Mutations at an antibody interface with a DUF3240 protein

The target was a DUF3240 domain-containing protein from Bacteroidia, or possibly one domain of it: MKLIYCTCNVSMLETLVEIIEEEKISEYQIVEQVLAKSRRSEPRLNTAVWPGYNSAVFMQVNDEEKVINFVNRIKEVNGSIFNPAELITVCVWKLDDYIFE

The starting binder was an antibody Fv: VH: QVQLVQSGGEVKKPGASVKVSCKASGYTFTEHLISWVRQAPGQGLEWMGWINPYNGVPNYEQKFQGRVTMTTDTSTGTAYMELRSLTSDDTAVYYCARDDRVYKNGSFKFVMGVWGQGTTVTVSS VL: DIQLTQSPDSLAVSLGERATINCKSSQSLVSSVTGNQLLAWYQQKPGQPPKLLIYWASTRHSGVPDRFSGSGSGTDFTLTISSLQAEDVAVYYCQQLKSRSKTFGGGTKVDIK

Here is the predicted structure of the unmutated complex.
């Protein structure tokens, strides 16, 4: 079982959710507004100096093939981005325990 | 005046390779993806992939993975598509197209807003 | 993955009459996030490259005459030419904007009757 965590600019949330649905990932939770800073882009802290915010999505995925395919799809999307603020960040964790809801 | 001008038609034998060029002008070359689309005689449109001239990263349609190479030369504003191990099924008109962003409701998608004139590639023995 | 089926395969219409082209998707082309309709239409005149006509199912691209309109939602989409002109003789393709692959419909040929 893996936990996948993605963050992106709010403009990329549609693309991210489309990939989640195409890869048949059935368990995900959306956090609409996340304040963020990443190494290669300006902060998005929802302030006058650093305007804007990100969205985040958590996914619980049991199928290893889906995890690999999802990550590869995100890599492909990031390859088509010209603006670093639009890059999607992906983190994947192994879960020690998972209670099915 | 945004233009995409492609190289001339080519006749190839089976097993050869072809490399088609697409010279872009009238815009900042590194700010738009370039798609390649082919059309066999009397058939519909088939997307082959795109390349991002900003970072040089291509994205190939699965059918062409392993046979196609897309590259760019940012100093000349030119995109290239090379297709290897040609067969008669590869006889087609090959188009380059500039992908444009279109925005709605805080999101965007890419559409092919500007097309080259096409390059006829004929594969015959 | 997403299949697009156009109908009819060919259509003959008298000058000044209405032409109607259908595109059906194997999956919904409605964004679950934005509600956007993820479909585009292209025109290809004989001997020419394709030309973008419509995106977001109903938004005309710059320079496209008002006689071209797009409609539909979900899985069923329509391109309408309200008064066919001689220069509208072409093959028309729908394209889905949802998935990674740029999938096109098989095309609909429009001729003058």
């Amino acid at each position: 079982m893996k936990l996948i965590y993605c963050t992106c600019n709010v403009s990329m949330l549609e693309t991210l959710v489309e990939i989640i649905e195409e890869e048949k990932i059935s368990e995900y939770q959306i956090v609409e507004q996340v304040l963020a800073k990443s190494r290669r882009s300006e902060p998005r802290l929802n302030t006058a100096v650093w305007p804007g915010y990100n969205s985040a999505v958590f996914m619980q995925v049991n199928d290893e093939e889906k995890v690999i395919n999802f990550v590869n799809r995100i890599k492909e999307v990031n390859g088509s981005i010209f603006n670093p603020a639009e890059l999607i960040t992906v983190c994947v964790w192994k879960l020690d325990d998972y209670i099915f809801e | 005046q945004v233009q995409l001008v492609q190289s001339g038609g080519e006749v190839k034998k089976p097993g050869a390779s072809v490399k088609v060029s697409c010279k872009a002008s009238g815009y900042t070359f590194t700010e738009h993806l370039i798609s390649w689309v082919r059309q066999a005689p009397g058939q519909g449109l088939e997307w082959m992939g795109w390349i991002n001239p900003y970072n040089g990263v291509p994205n190939y349609e699965q059918k062409f993975q392993g046979r196609v190479t897309m590259t760019t030369d940012t100093s000349t504003g030119t995109a290239y598509m090379e297709l290897r191990s040609l067969t008669s099924d590869d006889t087609a008109v090959y188009y380059c197209a500039r992908d444009d962003r279109v925005y709605k409701n805080g999101s965007f998608k890419f559409v092919m807003g500007v097309w080259g004139q096409g390059t006829t590639v004929t594969v015959s023995s | 993955d997403i299949q697009l089926t156009q109908s009819p395969d060919s259509l003959a219409v008298s000058l000044g009459e209405r032409a109607t082209i259908n595109c059906k998707s194997s999956q919904s082309l409605v964004s679950s996030v934005t509600g956007n309709q993820l479909l585009a239409w292209y025109q290809q005149k004989p001997g020419q490259p394709p030309k973008l006509l419509i995106y977001w199912a109903s938004t005309r691209h710059s320079g496209v005459p008002d006689r071209f309109s797009g409609s539909g939602s979900g899985t069923d989409f329509t391109l309408t030419i309200s008064s066919l002109q001689a220069e509208d003789v072409a093959v028309y393709y729908c394209q889905q904007l949802k998935s990674r692959s740029k999938t096109f419909g098989g095309g609909t040929k429009v001729d003058i009757k």

The site was mostly helical. One part ran from V10 to E22 and mixed glutamates with the nonpolar M12, L13 and V17, with strand residue I30 nearby. The other included R73, E76, G79, S80 and E86, together with loop residues I81 and F82. Target residues carry no prefix here, while H: and L: mark the antibody's heavy and light chains, each numbered sequentially.

All structures and outcomes came from computed predictions of the interface, and no affinity was measured. Each step was compared with the parent sequence, meaning the best design up to that point.

Step 1 combined H:L33→E with H:F110→Y. The leucine, in CDR-H1, rested against S80 and F82, while the phenylalanine, in CDR-H3, grazed S80. The pair was predicted to impair binding severely, and the variant could not be placed reliably on the target. Putting a carboxylate against the F82 ring may have been costly, although the added tyrosine hydroxyl could also have contributed.

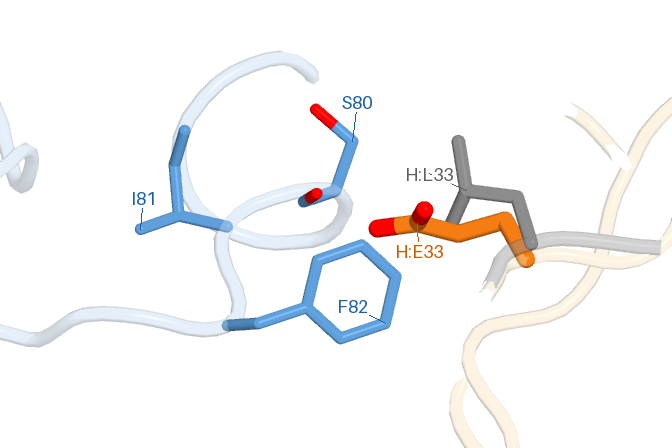
H:L33→E near S80, I81 and F82, overlaid on the parent's pose, with the old side chain gray, the new one orange and target residues blue. Throughout, dashed lines are the polar contacts of just the one model drawn; the text counts only contacts that most of the models share.

Step 2 introduced H:E31→F and L:S31→Y. The glutamate lay at the fringe of F82, and the serine, in CDR-L1, hydrogen-bonded to E14. By the model, this variant was far less likely to bind. Its position on the target was uncertain. A tyrosine may have been too long to stand in for the serine, but neither mutation was tested alone.

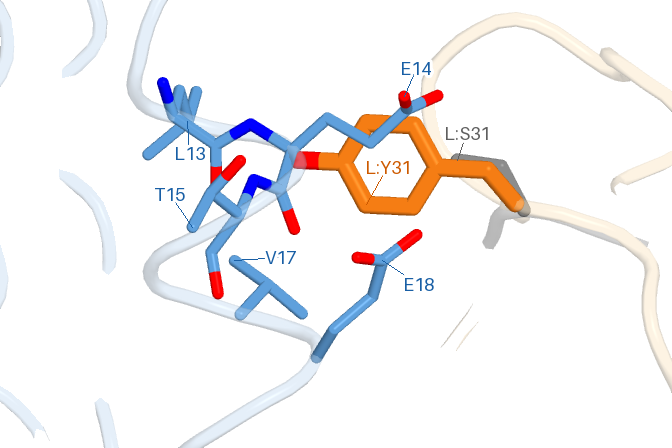
L:S31→Y near L13, E14, T15, V17 and E18, overlaid on the parent's pose.

Step 3 paired H:L33→Y, at the contact with S80 and F82, with H:G106→R, at a CDR-H3 glycine that brushed S11. A large impairment of binding was predicted, with no dependable binding geometry. Both mutations added bulk, so crowding at either position was a possible cause.

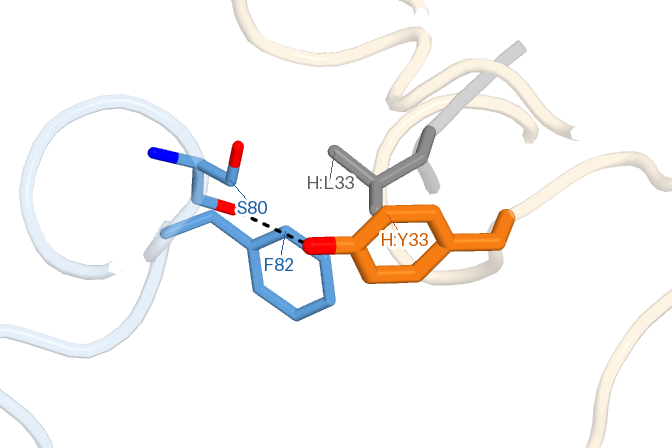
H:L33→Y with target residues S80 and F82.

Step 4 made the single mutation L:T34→D in CDR-L1, where the threonine lay against E14 and hydrogen-bonded to it. This alone made the antibody much less likely to bind, by the model, which found no convincing arrangement for the complex. Aspartate probably replaced a hydrogen-bond donor with a charge that repelled E14.

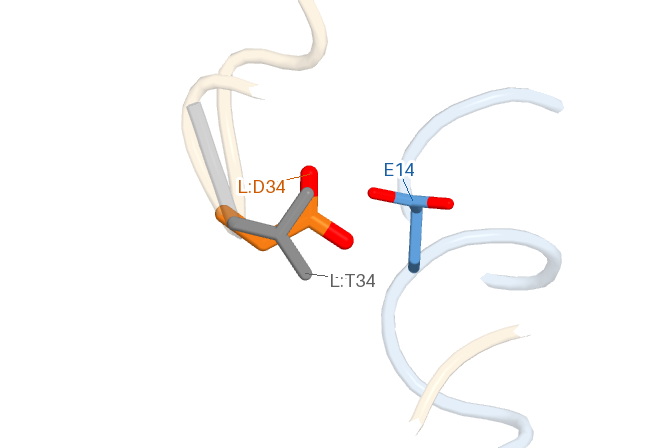
L:T34→D beside E14, overlaid on the parent's pose.

In step 5, L:T34→F changed the same partner of E14, and L:R100→K changed a CDR-L3 arginine that formed a salt bridge with E76 while lying against the like-charged R73. Together they were predicted to impair binding greatly. No trustworthy pose emerged. Phenylalanine, like aspartate, lacked the threonine hydroxyl, suggesting a shared cause, though lysine might also have been a poor substitute for arginine's broad, flat charged group.

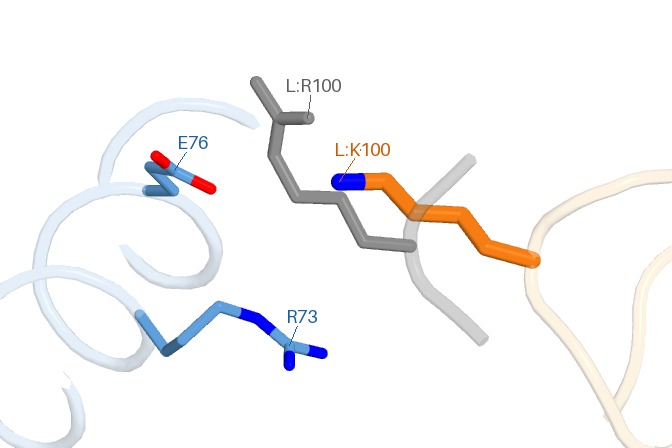
L:R100→K with target residues R73 and E76.

Step 6 joined H:T30→F, at a CDR-H1 residue only just reaching F82, to H:L33→K, at the leucine against S80 and F82. The model rated the variant far less likely to bind and left its placement unresolved. A charge of either sign may have been unwelcome in the leucine's place, but the new phenylalanine could not be excluded as the cause.

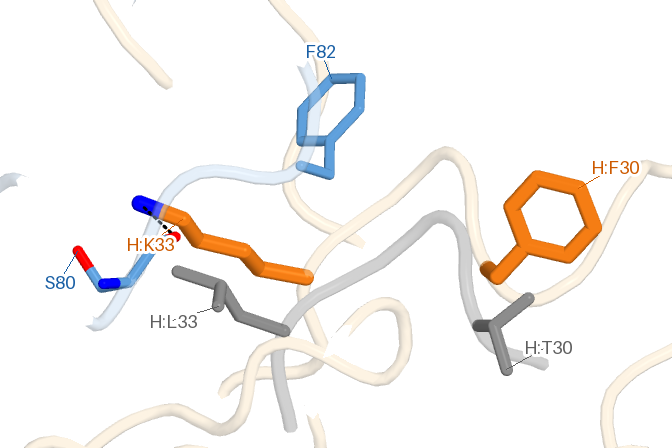
H:L33→K and H:T30→F with target residues S80 and F82.

Step 7 brought together H:V57→F and L:V33→I. The first valine, in CDR-H2, sat against G79, and the second, in CDR-L1, against L13, E14 and V17. These mutations were predicted to improve binding, and both entered the parent sequence. The phenylalanine reached E76 as well as G79, and the isoleucine kept the valine's partners, although L:K98 lost its contact with E18. Larger nonpolar side chains probably covered the helical surface more fully, but their separate contributions were unknown.

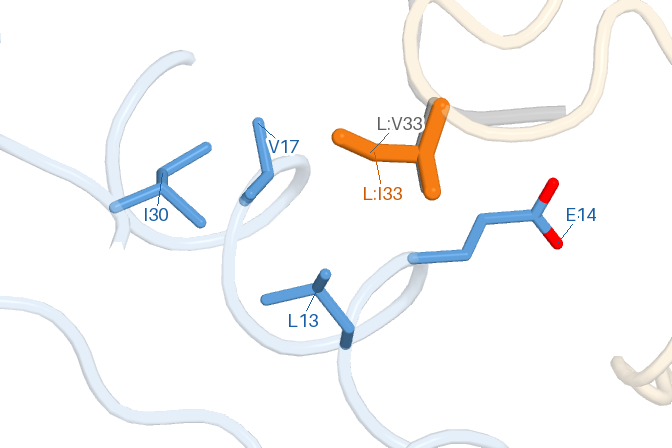
L:V33→I with target residues L13, E14, V17 and I30.

Step 8 tested L:L38→H, at a CDR-L1 leucine in marginal contact with E14 and E18. The variant was more likely to bind, by the model, and became the parent sequence. Histidine hydrogen-bonded to both glutamates and lay against E14. The likely benefit was that a ring with nitrogen donors could satisfy carboxylates to which leucine had little to offer.

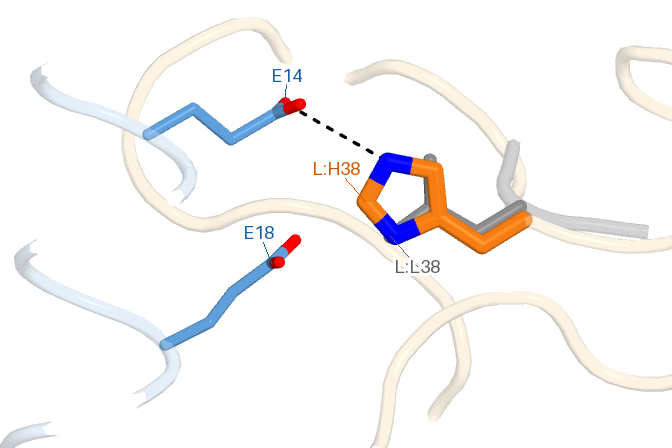
L:L38→H with target residues E14 and E18.

Step 9 combined H:L33→V, again at S80 and F82, with H:N59→K, at a CDR-H2 asparagine that touched E76. The prediction was for sharply impaired binding, and the complex had no well-defined pose. Valine may have been too short to fill the leucine's space. Alternatively, lysine may have fitted poorly despite the nearby acid.

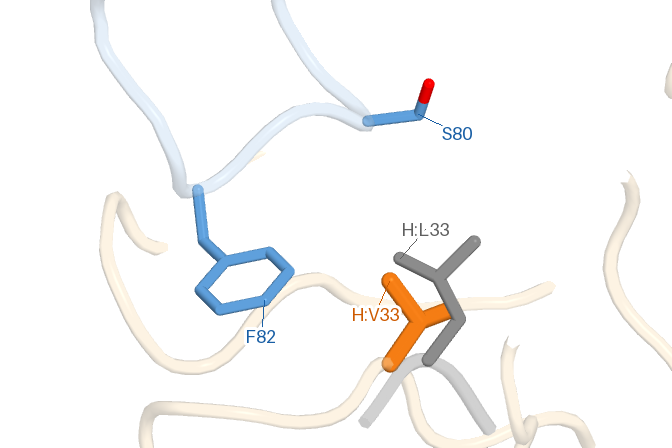
H:L33→V with target residues S80 and F82.

Step 10 changed neighbours in CDR-L1, with L:S32→R and L:I33→Y. The serine hydrogen-bonded to E21, and the isoleucine met L13, E14 and V17. Predicted binding was about the same, so the parent sequence stayed. Arginine only skimmed E21, tyrosine retained just V17, and both L:S31 and H:S107 lost their hydrogen bonds to E14. Meanwhile H:W50 gained contact with G79, H:R101 met F82, and H:N52 bonded to the I81 backbone. These heavy-chain gains may have offset the losses.

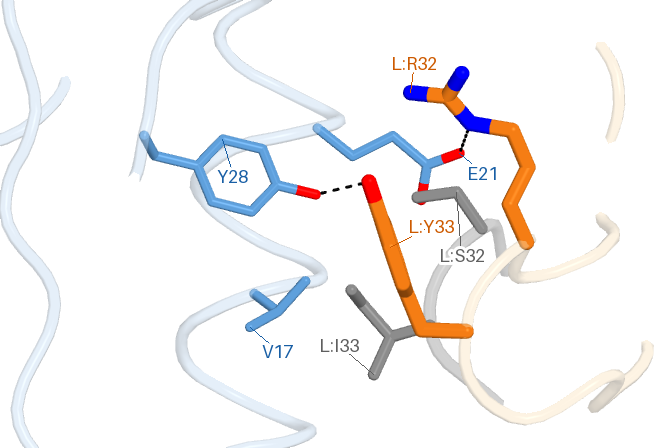
L:I33→Y and L:S32→R near V17, E21 and Y28, with the parent overlaid on the variant's pose.

Step 11 made L:S99→Q, at a CDR-L3 serine lightly touching E22. The mutation was predicted to impair binding and was not retained. Glutamine made fuller contact with E22, so the contacts did not explain the result.

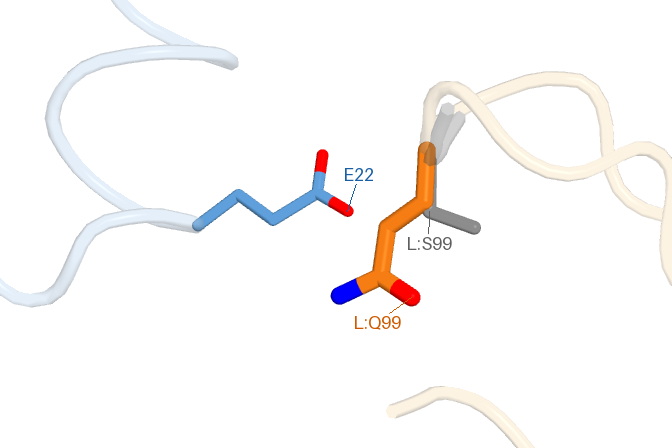
L:S99→Q with target residue E22.

Step 12 paired H:E31→K, at the edge of F82, with H:F108→G, at a CDR-H3 ring resting on M12 and E86. The variant was about as likely to bind as before, by the model, and neither mutation was kept. Lysine remained peripheral. Glycine gave up the ring's contacts but formed a backbone-to-backbone hydrogen bond with S11, while H:Y103 gained a hydrogen bond to E86. The loop may have traded nonpolar contact for polar bonds of similar value.

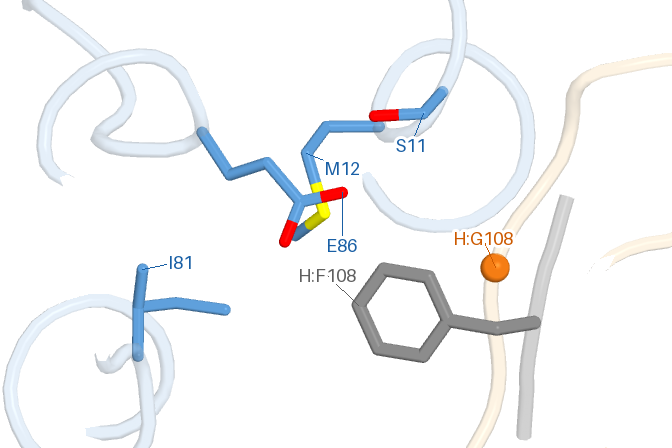
H:F108→G with target residues S11, M12, I81 and E86.

Step 13 introduced H:Y54→E and H:G106→N. The tyrosine, in CDR-H2, leaned on F82, and the glycine brushed S11. The model predicted improved binding, and both mutations were carried forward. Glutamate still lay against F82, and asparagine made faint contact with V10 and S11. Such small differences did not account for the gain or show which mutation produced it, but F82 evidently did not need an aromatic partner at H:54.

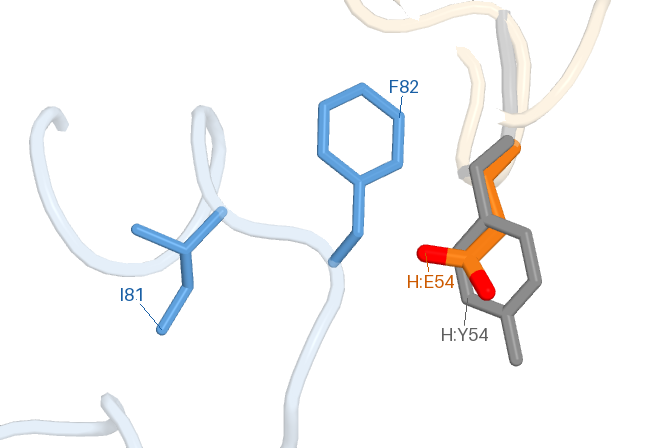
H:Y54→E with target residues I81 and F82.

Step 14 tried H:E31→L and H:E54→D, the first residue grazing F82 and the second lying against it. Binding was predicted to be essentially unchanged, and the parent sequence was retained. Each replacement kept its predecessor's relationship to F82, suggesting latitude in side-chain choice at these positions.

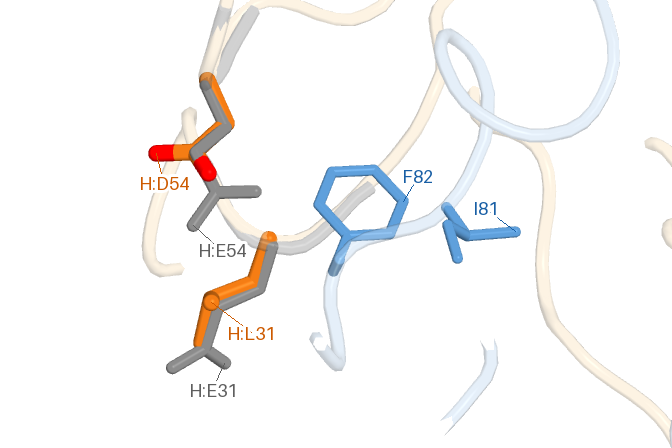
H:E54→D and H:E31→L with target residues I81 and F82.

Step 15 made L:S32→T, at the serine bonded to E21. The model found the variant no more or less likely to bind, and it was set aside. Threonine preserved the hydrogen bond, and its extra methyl group apparently added little.

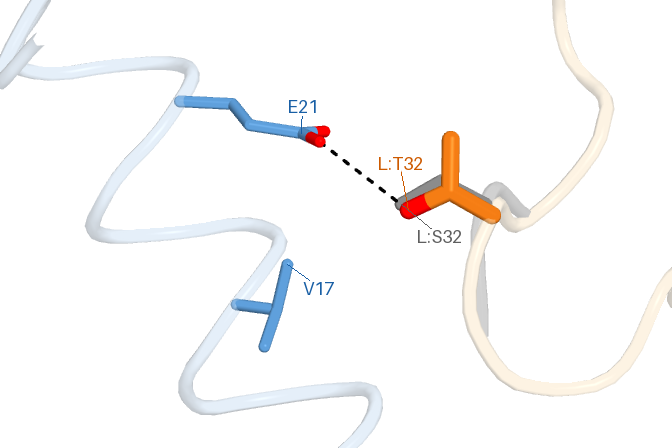
L:S32→T with target residues V17 and E21.

Step 16 combined H:N52→T with H:K109→Y. The asparagine, in CDR-H2, hydrogen-bonded to the backbone of G79 and I81 and touched F82, while the lysine, in CDR-H3, formed a salt bridge with E18. The pair was predicted to impair binding heavily and was discarded. Threonine kept the G79 bond and lay against G79, S80 and F82, but lost the I81 bond. Tyrosine found no lasting partner. In addition, H:W50 lost its hydrogen bond and contact with S80, and H:E54 parted from F82. Either the missing salt bridge or the disturbed CDR-H2 contacts could have been responsible.

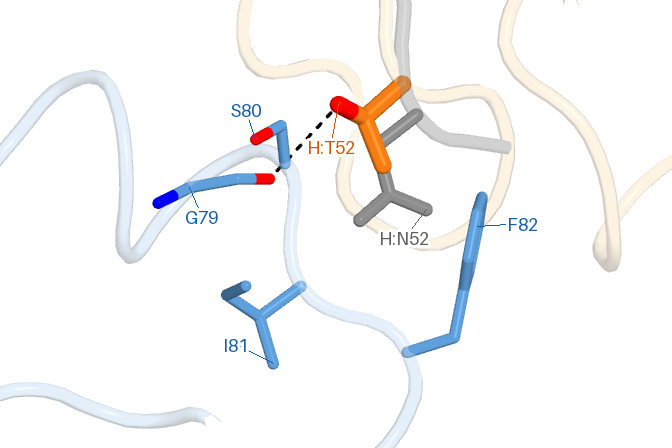
H:N52→T with target residues G79, S80, I81 and F82.

Step 17 tested L:S32→H, again at the partner of E21. Predicted binding hardly moved, and the parent sequence stood. Histidine lost the hydrogen bond and only brushed E21. Taken with the arginine and threonine variants, this suggested that the bond contributed little.

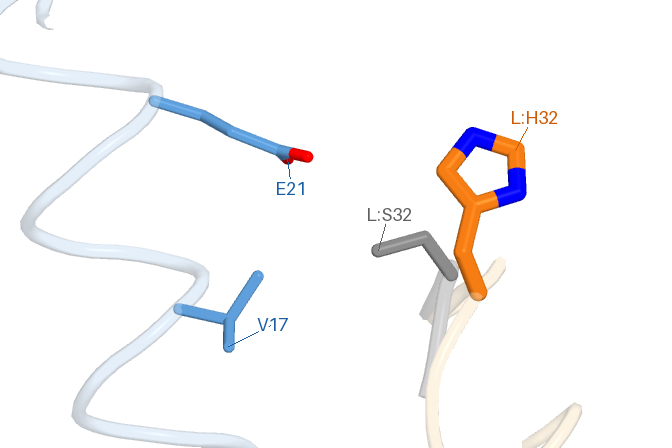
L:S32→H with target residues V17 and E21.

The best design was the one reached in step 13, carrying H:Y54→E, H:V57→F, H:G106→N, L:V33→I and L:L38→H. It had a confidently modelled interface and was far more likely to bind than the starting antibody, by the model.

Its sequence was: VH: QVQLVQSGGEVKKPGASVKVSCKASGYTFTEHLISWVRQAPGQGLEWMGWINPENGFPNYEQKFQGRVTMTTDTSTGTAYMELRSLTSDDTAVYYCARDDRVYKNNSFKFVMGVWGQGTTVTVSS VL: DIQLTQSPDSLAVSLGERATINCKSSQSLVSSITGNQHLAWYQQKPGQPPKLLIYWASTRHSGVPDRFSGSGSGTDFTLTISSLQAEDVAVYYCQQLKSRSKTFGGGTKVDIK

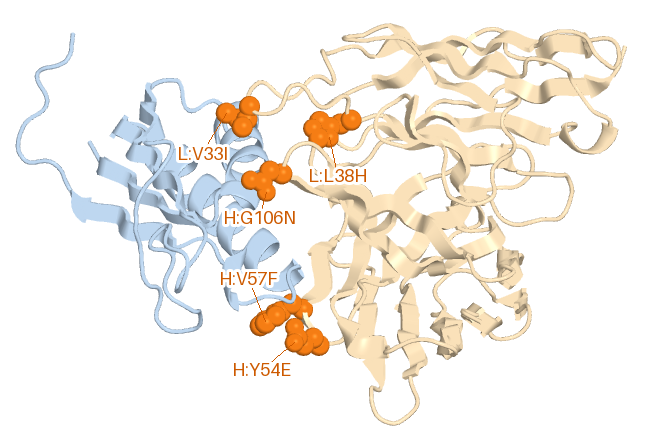
The whole final complex, with the target pale blue, the binder pale orange and side chains that differ from the start as orange spheres.

For this target, the predictions favored hydrogen-bond donors and positive charge facing E14 and E18. The clearest evidence came from single mutations, which supported histidine at L:38 and threonine over aspartate at L:34. Around these residues, L:S31 and H:S107 bonded to E14 and H:K109 paired with E18. Farther along the site, H:R101 and L:R100 formed salt bridges with E86 and E76.

The predictions also favored nonpolar cover from isoleucine at L:33, against L13 and V17, and phenylalanine at H:57, over G79, judged as a pair. The stretch from G79 to F82 was held by H:L33 and H:W50, with the amides of H:N52 and H:N55 bonding to its backbone. Every variant that replaced H:L33 fared far worse in the model, though each carried a second mutation, so leucine remained the prudent choice. There appeared to be more freedom at L:32, H:31 and H:54. The changes to avoid, by the model, were an acid at L:34, glutamine at L:99, and the joint replacement of H:N52 and H:K109 by threonine and tyrosine.